The difficulty with this site is its mixed chemistry. The exposed faces of its helices offer small and greasy side chains (Met7, Ala10, Ile11, Val60, Ile64), but charged ones (Lys6, Lys58, Arg68) sit among them. A binder has to cover the grease closely without leaving those charges unanswered.

The target is a DUF1652 domain-containing protein from Stutzerimonas: MPITFKMASAIVETAFTPLSCRCSHDLSSARIRIYDAATGEPRLLVAGIQMSGFGTAKAVSKLIGELRHELTVVSLYTSLHQPSRLNSD

The binder is an antibody Fv, numbered sequentially along each chain rather than by an antibody scheme. Starting design: VH: EVQLQQSGPELVKPGASVKISCKASGYTFTDDTMNWVKQSHGKSLEWIGDIDPDDGKISYNQKFKARATLTVDKSSSTAYMELRSLTSEDSAVYYCVKGIDVDDIPFGMDVWGTGTTVTVSS VL: DIVMTQSPASLAVSLGQRATISCRASKSLSYGKNILVHWYQQKPGQPPKLLIYLAKNLESGVPVRFSGSGSGTDFTLNIHPVEEEDVATYYCQHSGERPFTFGSGTKLEIK

The predicted pose of the binder on its target:
Amino acid sequence: MPITFKMASAIVETAFTPLSCRCSHDLSSARIRIYDAATGEPRLLVAGIQMSGFGTAKAVSKLIGELRHELTVVSLYTSLHQPSRLNSD
Amino acid sequence: EVQLQQSGPELVKPGASVKISCKASGYTFTDDTMNWVKQSHGKSLEWIGDIDPDDGKISYNQKFKARATLTVDKSSSTAYMELRSLTSEDSAVYYCVKGIDVDDIPFGMDVWGTGTTVTVSS
Amino acid sequence: DIVMTQSPASLAVSLGQRATISCRASKSLSYGKNILVHWYQQKPGQPPKLLIYLAKNLESGVPVRFSGSGSGTDFTLNIHPVEEEDVATYYCQHSGERPFTFGSGTKLEIK
């Protein structure tokens, strides 16, 4: 067990700046919420994350990559449904 | 318990080389980067470089790059630092230090080795 | 290279009082990296030990009387209340870009 959930969550919470990120867990699984810092607008919520995803630096790196991918998918969906359309991001 | 056991003290002549070993235990050696840090008496700590034992990727502080070589032996969970062309300014304590790197960014050096004192004679 | 400037170089504090140690980076790190500063404690005759990571987070087993704050260029380590076992040298370190650099250290003594 090379890193604690506290350290792993602090690392994950740093990775999405300028968006805000919060990690939490119950006894069996973790939850991550990513949101706009200024408005509080939710951008991504992922629940049911296995605690093993926080257990090593390499696992945390993989988790961050997966979250970035999911955030991109959600952003594309939002862009397609807005009155003004963006060509990137 | 995570431990980094370093080789014993070295007394060497100017111009010689030294190779310091650092044997890791209590964690999976390939999971984390290994850093090397120099501590001169009366001076702050200096980062020499790091190596990822999994793929062998190395970064050096440019100050040391010409004279330092970092290697690992995965089968023995041992990291090595060789420092060449020694002068009296290289007399110091050298530490191996386990890092927590995520996306090639270290988030702290959480376990420090026992230290190896190198003394370069006149 | 980013220079980490610590002050004071030494500090004498009465038992039970507050010790405050400052660390300043020679330039601000890019957005998202402005908290990549860590603090280490080195007791006499021992290797350094990680105390605080990411400016403000306590390493496992570190007493809550230690706290860290700051971002950008200015960082602070506080010890309150100061205890006998806190006699040590304290170092800040940034990891926002290579090479990583350390402050010159602050020696804490009990007066």

Every structure here is a model, and every effect was inferred from how a structure prediction model rated the interface; nothing was measured.

At the start, heavy Asp52 formed a salt bridge with target Lys58, and heavy Asp54 lay against the same lysine. Heavy Ile100 covered Ile3 and Met7, while light Leu54 covered Ala10 and Ile11. Each step below altered the running best.

## Step 1: heavy 103, light 32 and light 57

If heavy Asp103→Glu/light Gly32→Phe/light Asn57→Asp is made, binding to the target is predicted to be poorer, so the running best stayed as it was. Heavy Asp103, in CDR-H3, had hydrogen-bonded to target Ser61 and formed a salt bridge with Arg68. Light Gly32 (CDR-L1) and Asn57 (CDR-L2) only grazed Thr17 and Ala10. None of the new side chains was placed reliably. Glutamate keeps the charge but is longer, which may have upset a close fit; the three effects can't be separated.

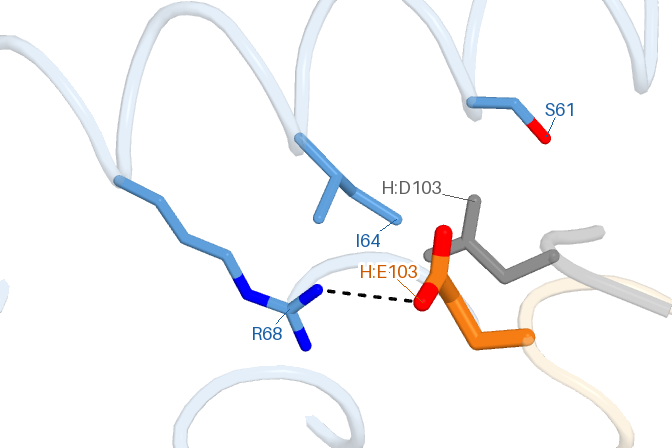
Heavy Asp103→Glu near target Ser61, Ile64 and Arg68, with the old side chain in gray, the new one in orange and the target's residues in blue. Dashes in these pictures mark polar contacts in a single prediction; only those that persist from model to model count as bonds in the text.

## Step 2: heavy 102

Heavy Val102→Leu seems to diminish predicted affinity, and it was not kept. Val102, in CDR-H3, sat among target Ile11, Ala57, Val60 and Ser61. The model gave no dependable position for the leucine. Both side chains are greasy, so the likelier problem is size: leucine is bulkier, and the space may be too tight for it.

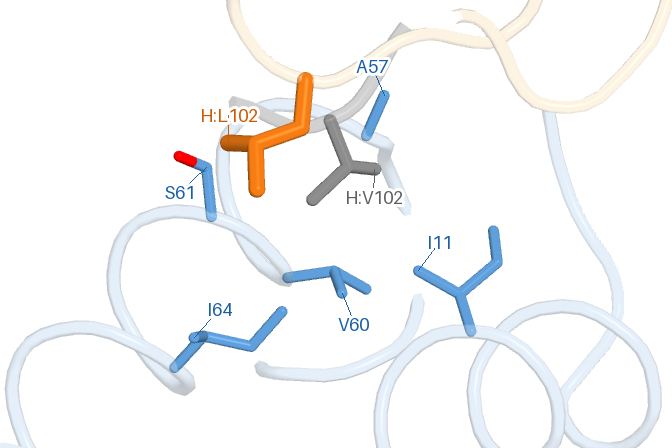
Heavy Val102→Leu, laid onto the earlier design's pose, near target Ile11, Ala57, Val60, Ser61 and Ile64.

## Step 3: heavy 102, heavy 103 and light 53

Within the binder, the heavy Val102→Ile/heavy Asp103→Glu/light Tyr53→Ala change decreases its predicted affinity for the target, and the running best was retained. Light Tyr53, a framework residue beside CDR-L2, had covered target Met7 and hydrogen-bonded to its backbone through the side chain. Alanine has neither the ring nor the hydroxyl, so losing both contacts is a plausible part of the cost. The new contacts could not be read with confidence, and no single substitution can be blamed.

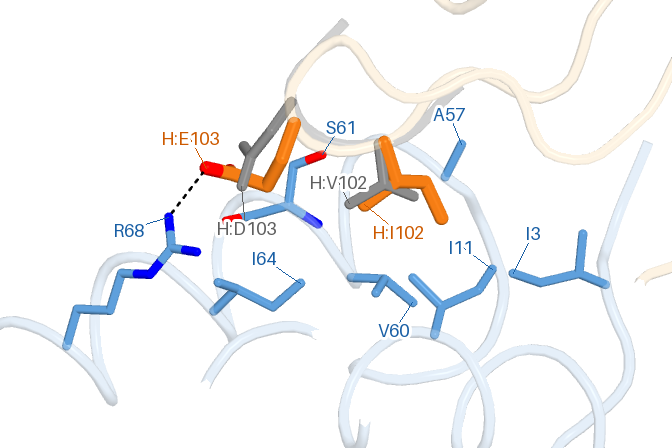
Heavy Val102→Ile and Asp103→Glu near target Ile3, Ile11, Ala57, Val60, Ser61, Ile64 and Arg68.

## Step 4: heavy 31, 103 and 107

Heavy Asp31→Glu/Asp103→Asn/Phe107→Gln, compared with the running best, is predicted to reduce affinity for the target, and it was dropped. Asp31, in CDR-H1, made only slight contact with target Pro2, Thr56 and Lys58; Phe107, in CDR-H3, rested on Ile11. Asparagine has no charge with which to hold Arg68, and glutamine is a polar replacement for a greasy ring. Either could have hurt, but the modelled positions were too uncertain to say which.

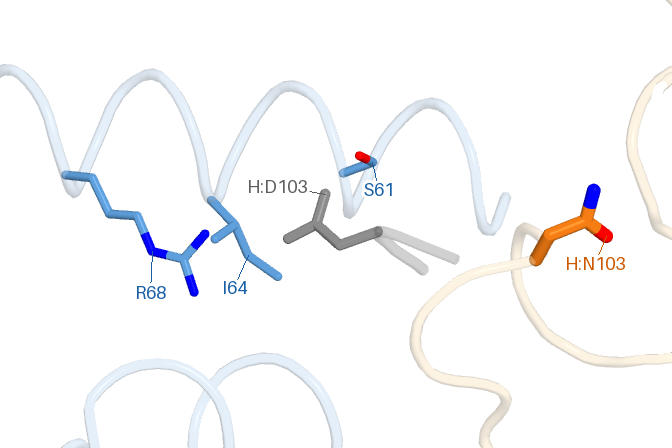
Heavy Asp103→Asn, laid onto the earlier design's pose, near target Ser61, Ile64 and Arg68.

## Step 5: heavy 31, heavy 103 and light 53

Under heavy Asp31→Tyr/heavy Asp103→Gly/light Tyr53→Lys, the predicted affinity of this binder moves downward, so none of the three was carried forward. Glycine has no side chain to meet target Ser61 or Arg68, and lysine replaces an aromatic ring over Met7 with a flexible charged chain. Those losses probably mattered, though their shares are unknown and the new arrangement was not resolved.

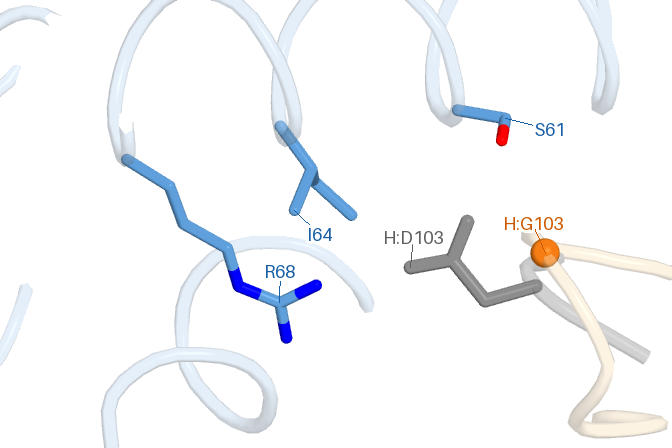
Heavy Asp103→Gly, laid onto the earlier design's pose, near target Ser61, Ile64 and Arg68.

## Step 6: heavy 102, heavy 103 and light 53

If heavy Val102→Pro/heavy Asp103→Gly/light Tyr53→Gly is made, predicted binding is likely to be poorer, and the running best did not change. All three positions had been touching the target: Val102 its greasy patch around Ile11 and Val60, Asp103 Ser61 and Arg68, and light Tyr53 Met7. The two glycines remove side chains outright, which probably stripped away useful contact. The proline's own effect can't be isolated, and the model was unsure where any of them sat.

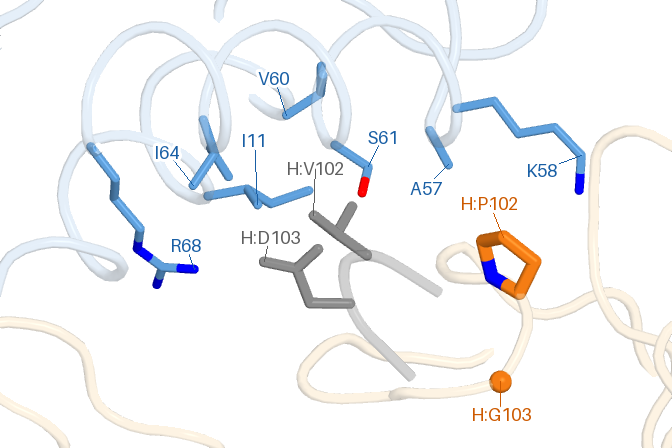
Heavy Val102→Pro and Asp103→Gly, laid onto the earlier design's pose, near target Ile11, Ala57, Lys58, Val60, Ser61, Ile64 and Arg68.

## Step 7: heavy 31, 32 and 98

Heavy Asp31→Thr/Asp32→Ile/Lys98→Arg seems to diminish predicted affinity, and the running best was left alone. These residues sat at the edge: Asp31 and Asp32 in CDR-H1 and Lys98 in CDR-H3 each made only light contact, mostly around target Pro2. Two negative charges disappeared close to Lys58, which may have cost some attraction. With no trustworthy new contacts, that remains a guess.

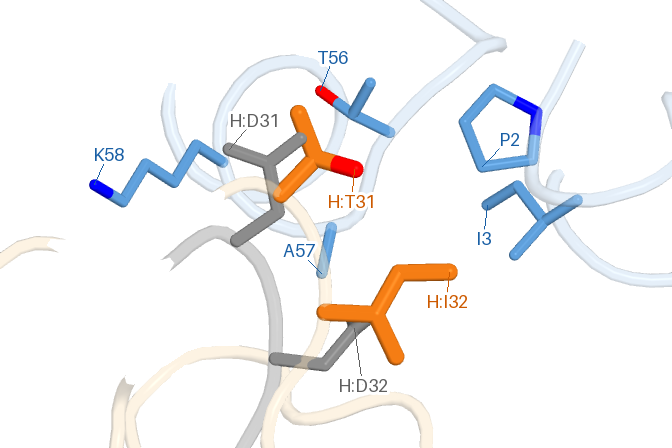
Heavy Asp31→Thr and Asp32→Ile near target Pro2, Ile3, Thr56, Ala57 and Lys58.

## Step 8: light 31

Within the binder, the light Tyr31→Leu change decreases its predicted affinity for the target, so tyrosine stayed. Tyr31, in CDR-L1, did little more than brush target Thr17, and the leucine's position was not settled. So slight a contact doesn't explain the drop.

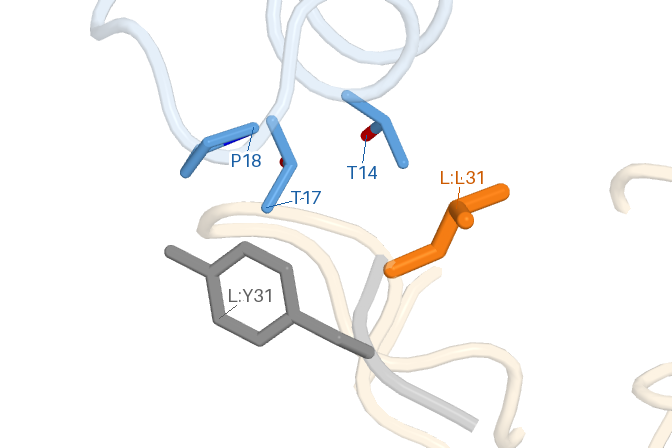
Light Tyr31→Leu, laid onto the earlier design's pose, near target Thr14, Thr17 and Pro18.

## Step 9: light 53

Light Tyr53→His, compared with the running best, is predicted to reduce affinity for the target, and it was rejected. This time position 53 was tested alone. Histidine is aromatic too, but smaller and more polar than tyrosine, so it probably covers greasy Met7 less well. Its modelled contacts were too uncertain to confirm that.

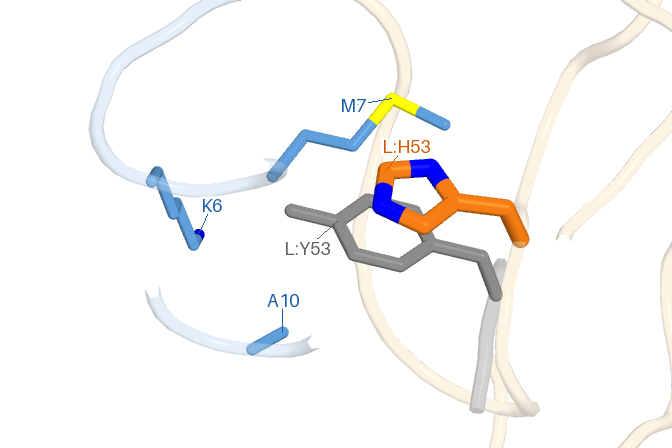
Light Tyr53→His near target Lys6, Met7 and Ala10.

## Step 10: light 57

Under light Asn57→Pro, the predicted affinity of this binder moves downward, and asparagine was kept. Asn57, in CDR-L2, had only skimmed target Ala10, and the proline could not be placed reliably. Proline is rigid and may have disturbed the loop, but the contacts themselves give no clear reason.

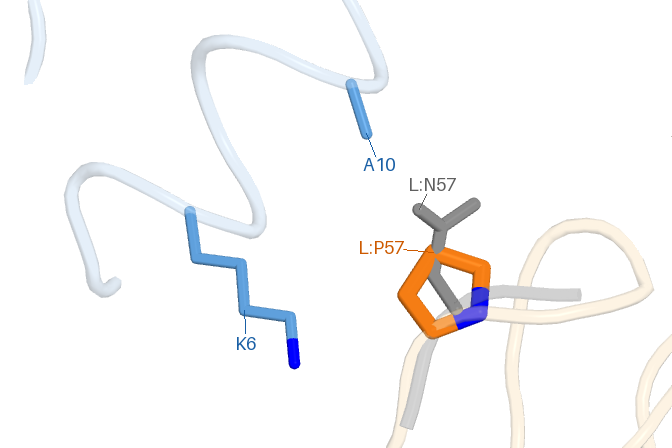
Light Asn57→Pro near target Lys6 and Ala10.

## Step 11: heavy 103

If heavy Asp103→Leu is made, binding to the target is predicted to be better, and this design became the running best. The salt bridge with target Arg68 was gone. In its place, Leu103 lay against Ser61 and Ile64, while its backbone hydrogen-bonded to Ser61. Heavy Asp31 also came to rest on Thr56. The likely reason is that a greasy side chain suits Ile64 better than a charged one, by enough to outweigh the lost salt bridge.

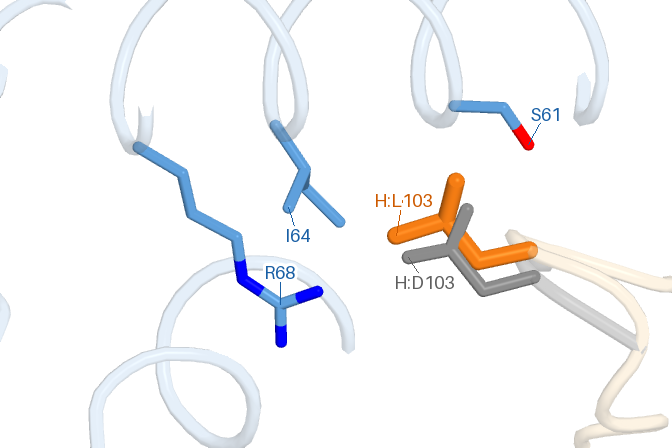
Heavy Asp103→Leu near target Ser61, Ile64 and Arg68.

## Step 12: heavy 102, 103 and 105

Heavy Val102→Ile/Leu103→Ala/Ile105→Phe seems to diminish predicted affinity sharply, so the running best kept Leu103. Ile105, also in CDR-H3, had no steady contact with the target beforehand. Alanine is probably too small to cover Ile64 as leucine did. The large drop still belongs to the trio, whose new positions were unclear.

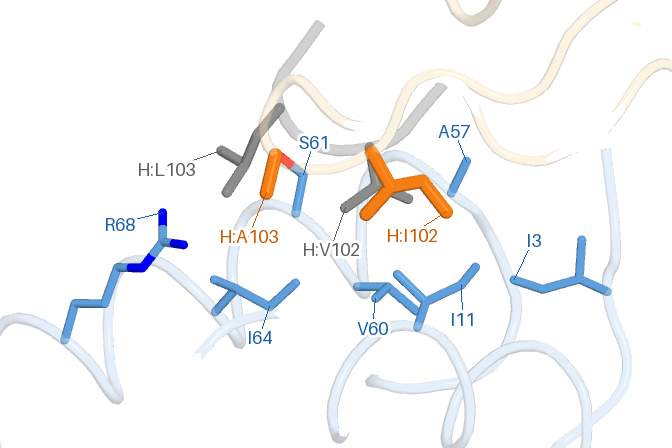
Heavy Val102→Ile and Leu103→Ala near target Ile3, Ile11, Ala57, Val60, Ser61, Ile64 and Arg68.

## Step 13: heavy 103

Within the binder, the heavy Leu103→Gln change decreases its predicted affinity for the target, and leucine was retained. Here the new contacts were legible. Gln103 kept the backbone hydrogen bond to target Ser61 and still touched Ile64, and its side chain added hydrogen bonds to Ser61's backbone and to Arg68. More hydrogen bonds did not mean a better prediction, perhaps because burying a polar side chain beside Ile64 has its own cost.

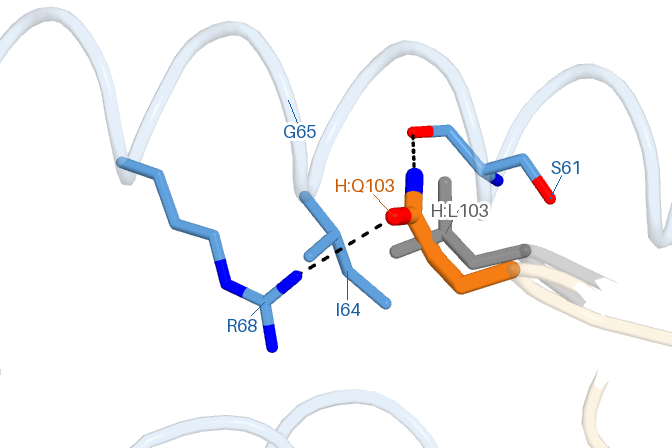
Heavy Leu103→Gln near target Ser61, Ile64, Gly65 and Arg68.

## Step 14: heavy 102

Heavy Val102→Ile, compared with the running best, is predicted to reduce affinity for the target by a wide margin, and valine stayed. With no other substitution present, the drop belongs to this one. Isoleucine is only slightly larger than valine and just as greasy, so a lack of room among target Ile11, Ala57, Val60 and Ser61 is the natural inference, although its placement was not reliable.

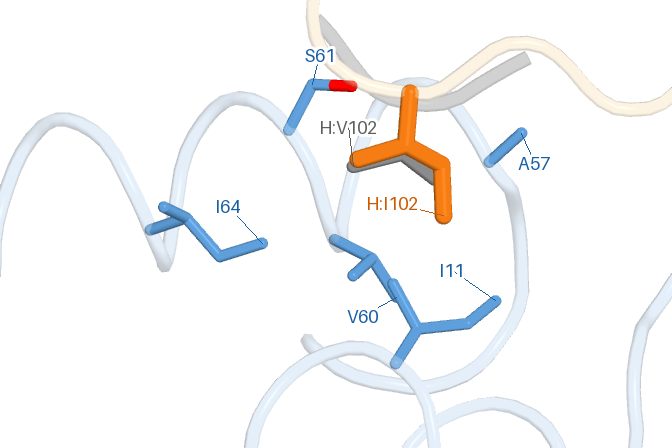
Heavy Val102→Ile near target Ile11, Ala57, Val60, Ser61 and Ile64.

## Step 15: heavy 106, heavy 108 and light 53

Under heavy Pro106→Phe/heavy Gly108→Leu/light Tyr53→Trp, the predicted affinity of this binder moves strongly upward, and all three were carried forward. Heavy Pro106 and Gly108, in CDR-H3, had made no steady contact. Now Phe106 covered target Met7 and Ile11, Leu108 reached Met7, and light Trp53 spread from Met7 to Lys6 and Ala10. Heavy Ile105 gained Ala15, and light Asn34's side chain hydrogen-bonded to Ala10's backbone. Some contacts went, including heavy Phe107 on Ile11 and Leu103's backbone bond to Ser61. Larger greasy surfaces over Met7 probably helped, but the gain is shared.

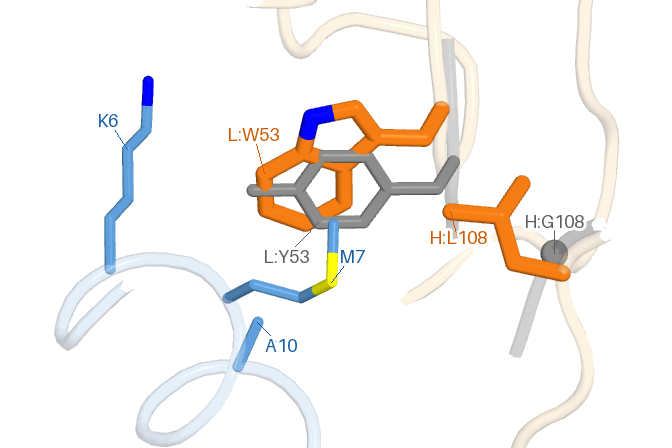
Light Tyr53→Trp and heavy Gly108→Leu near target Lys6, Met7 and Ala10.

## Step 16: heavy 98, 103 and 108

If heavy Lys98→Trp/Leu103→Ser/Leu108→Trp is made, predicted binding is likely to be much poorer, so the running best was untouched. Both tryptophans found greasy partners: Trp98 met target Met1, and Trp108 met Met7 and Ile11. Ser103, however, kept only a backbone hydrogen bond to Ser61 and no longer covered Ile64. Contacts from heavy Asp54 to Lys58 and from Ile100 to Ile3 also vanished. Serine's small, polar side chain may be part of the reason, but the three can't be separated.

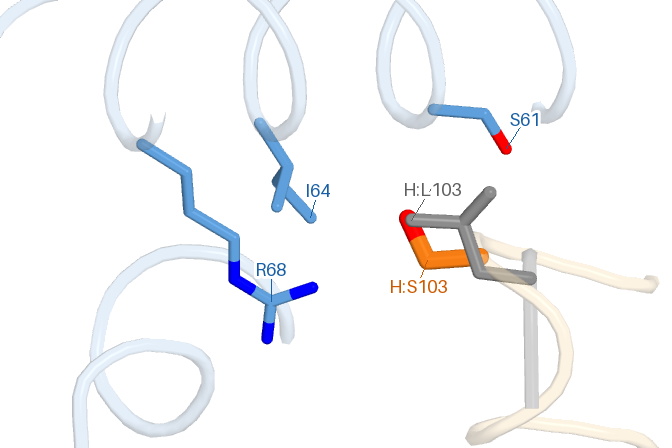
Heavy Leu103→Ser near target Ser61, Ile64 and Arg68.

## Step 17: heavy 101, heavy 105 and light 54

Heavy Asp101→Gln/heavy Ile105→Asp/light Leu54→Met seems to enhance predicted affinity, and the trio entered the running best. Heavy Asp105 gave up Ile105's contact with target Ala15 and formed a salt bridge with Arg68, whose charge had lacked a partner since Asp103 was replaced. Light Met54 settled on Ala10, which Leu54 had only grazed, while heavy Gln101 still made slight contact with Ala57 and Ser61. Light Asn34 lost its hydrogen bonds to Ala10 and Thr14. Pairing opposite charges at Arg68 is the likeliest benefit, though not an isolated one.

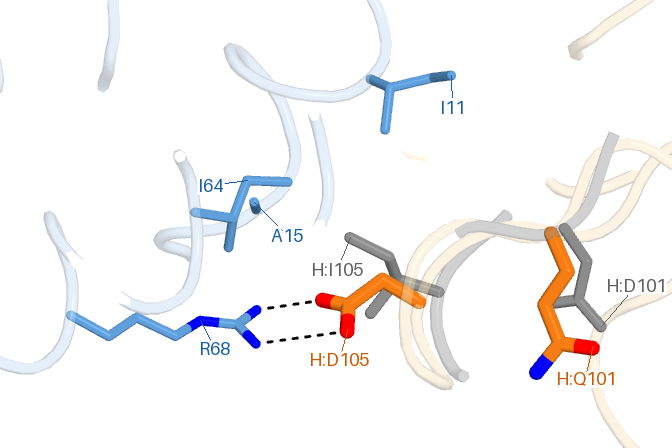
Heavy Ile105→Asp and Asp101→Gln near target Ile11, Ala15, Ile64 and Arg68.

## Step 18: heavy 27, heavy 32 and light 57

Within the binder, the heavy Tyr27→Glu/heavy Asp32→Lys/light Asn57→Lys change decreases its predicted affinity for the target, and it was not adopted. Heavy Glu27 still touched target Met1, as Tyr27 had, and Lys32 now joined it. Heavy Asp31's side chain even gained hydrogen bonds to the backbone of Ala57 and Lys58. Light Trp53, though, lost its contact with Lys6. Adding two positive charges to a surface that already carries lysines may have worked against binding, but the contacts don't settle it.

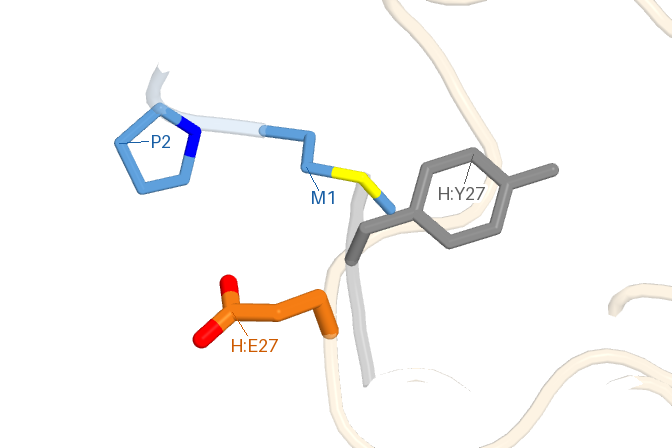
Heavy Tyr27→Glu near target Met1 and Pro2.

## What this target wants from a binder

The overall best was the design from step 17, predicted to bind far better than the start: VH: EVQLQQSGPELVKPGASVKISCKASGYTFTDDTMNWVKQSHGKSLEWIGDIDPDDGKISYNQKFKARATLTVDKSSSTAYMELRSLTSEDSAVYYCVKGIQVLDDFFLMDVWGTGTTVTVSS VL: DIVMTQSPASLAVSLGQRATISCRASKSLSYGKNILVHWYQQKPGQPPKLLIWMAKNLESGVPVRFSGSGSGTDFTLNIHPVEEEDVATYYCQHSGERPFTFGSGTKLEIK

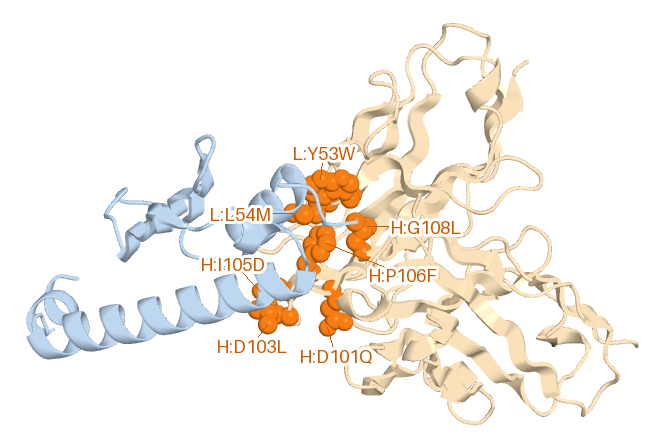
The whole final complex, with the target in pale blue, the binder in pale orange and the side chains that differ from the start as orange spheres.

The predictions favor a greasy core in CDR-H3 with charges placed around it. Heavy 102 should stay valine: leucine and isoleucine each did worse alone, which suggests a tight space. Heavy 103 wants leucine against Ile64. It beat aspartate and glutamine in direct comparisons, and designs with alanine or serine there also fell, though in company.

Light 53 seems to want a broad aromatic side chain over Met7. Histidine alone did worse than tyrosine, while tryptophan did well only as part of a trio. Phenylalanine at heavy 106 and leucine at heavy 108 share that same credit, so each remains a reasonable choice rather than a proven one.

For the charges, acidic side chains look right. Heavy Asp52 and Asp54 met Lys58 and were never varied, and heavy Asp105 answered Arg68 in a set that improved. The predictions advise against enlarging heavy 102, putting polar or very small side chains at heavy 103, and adding lysines around the edge, though that last warning rests on one combined step.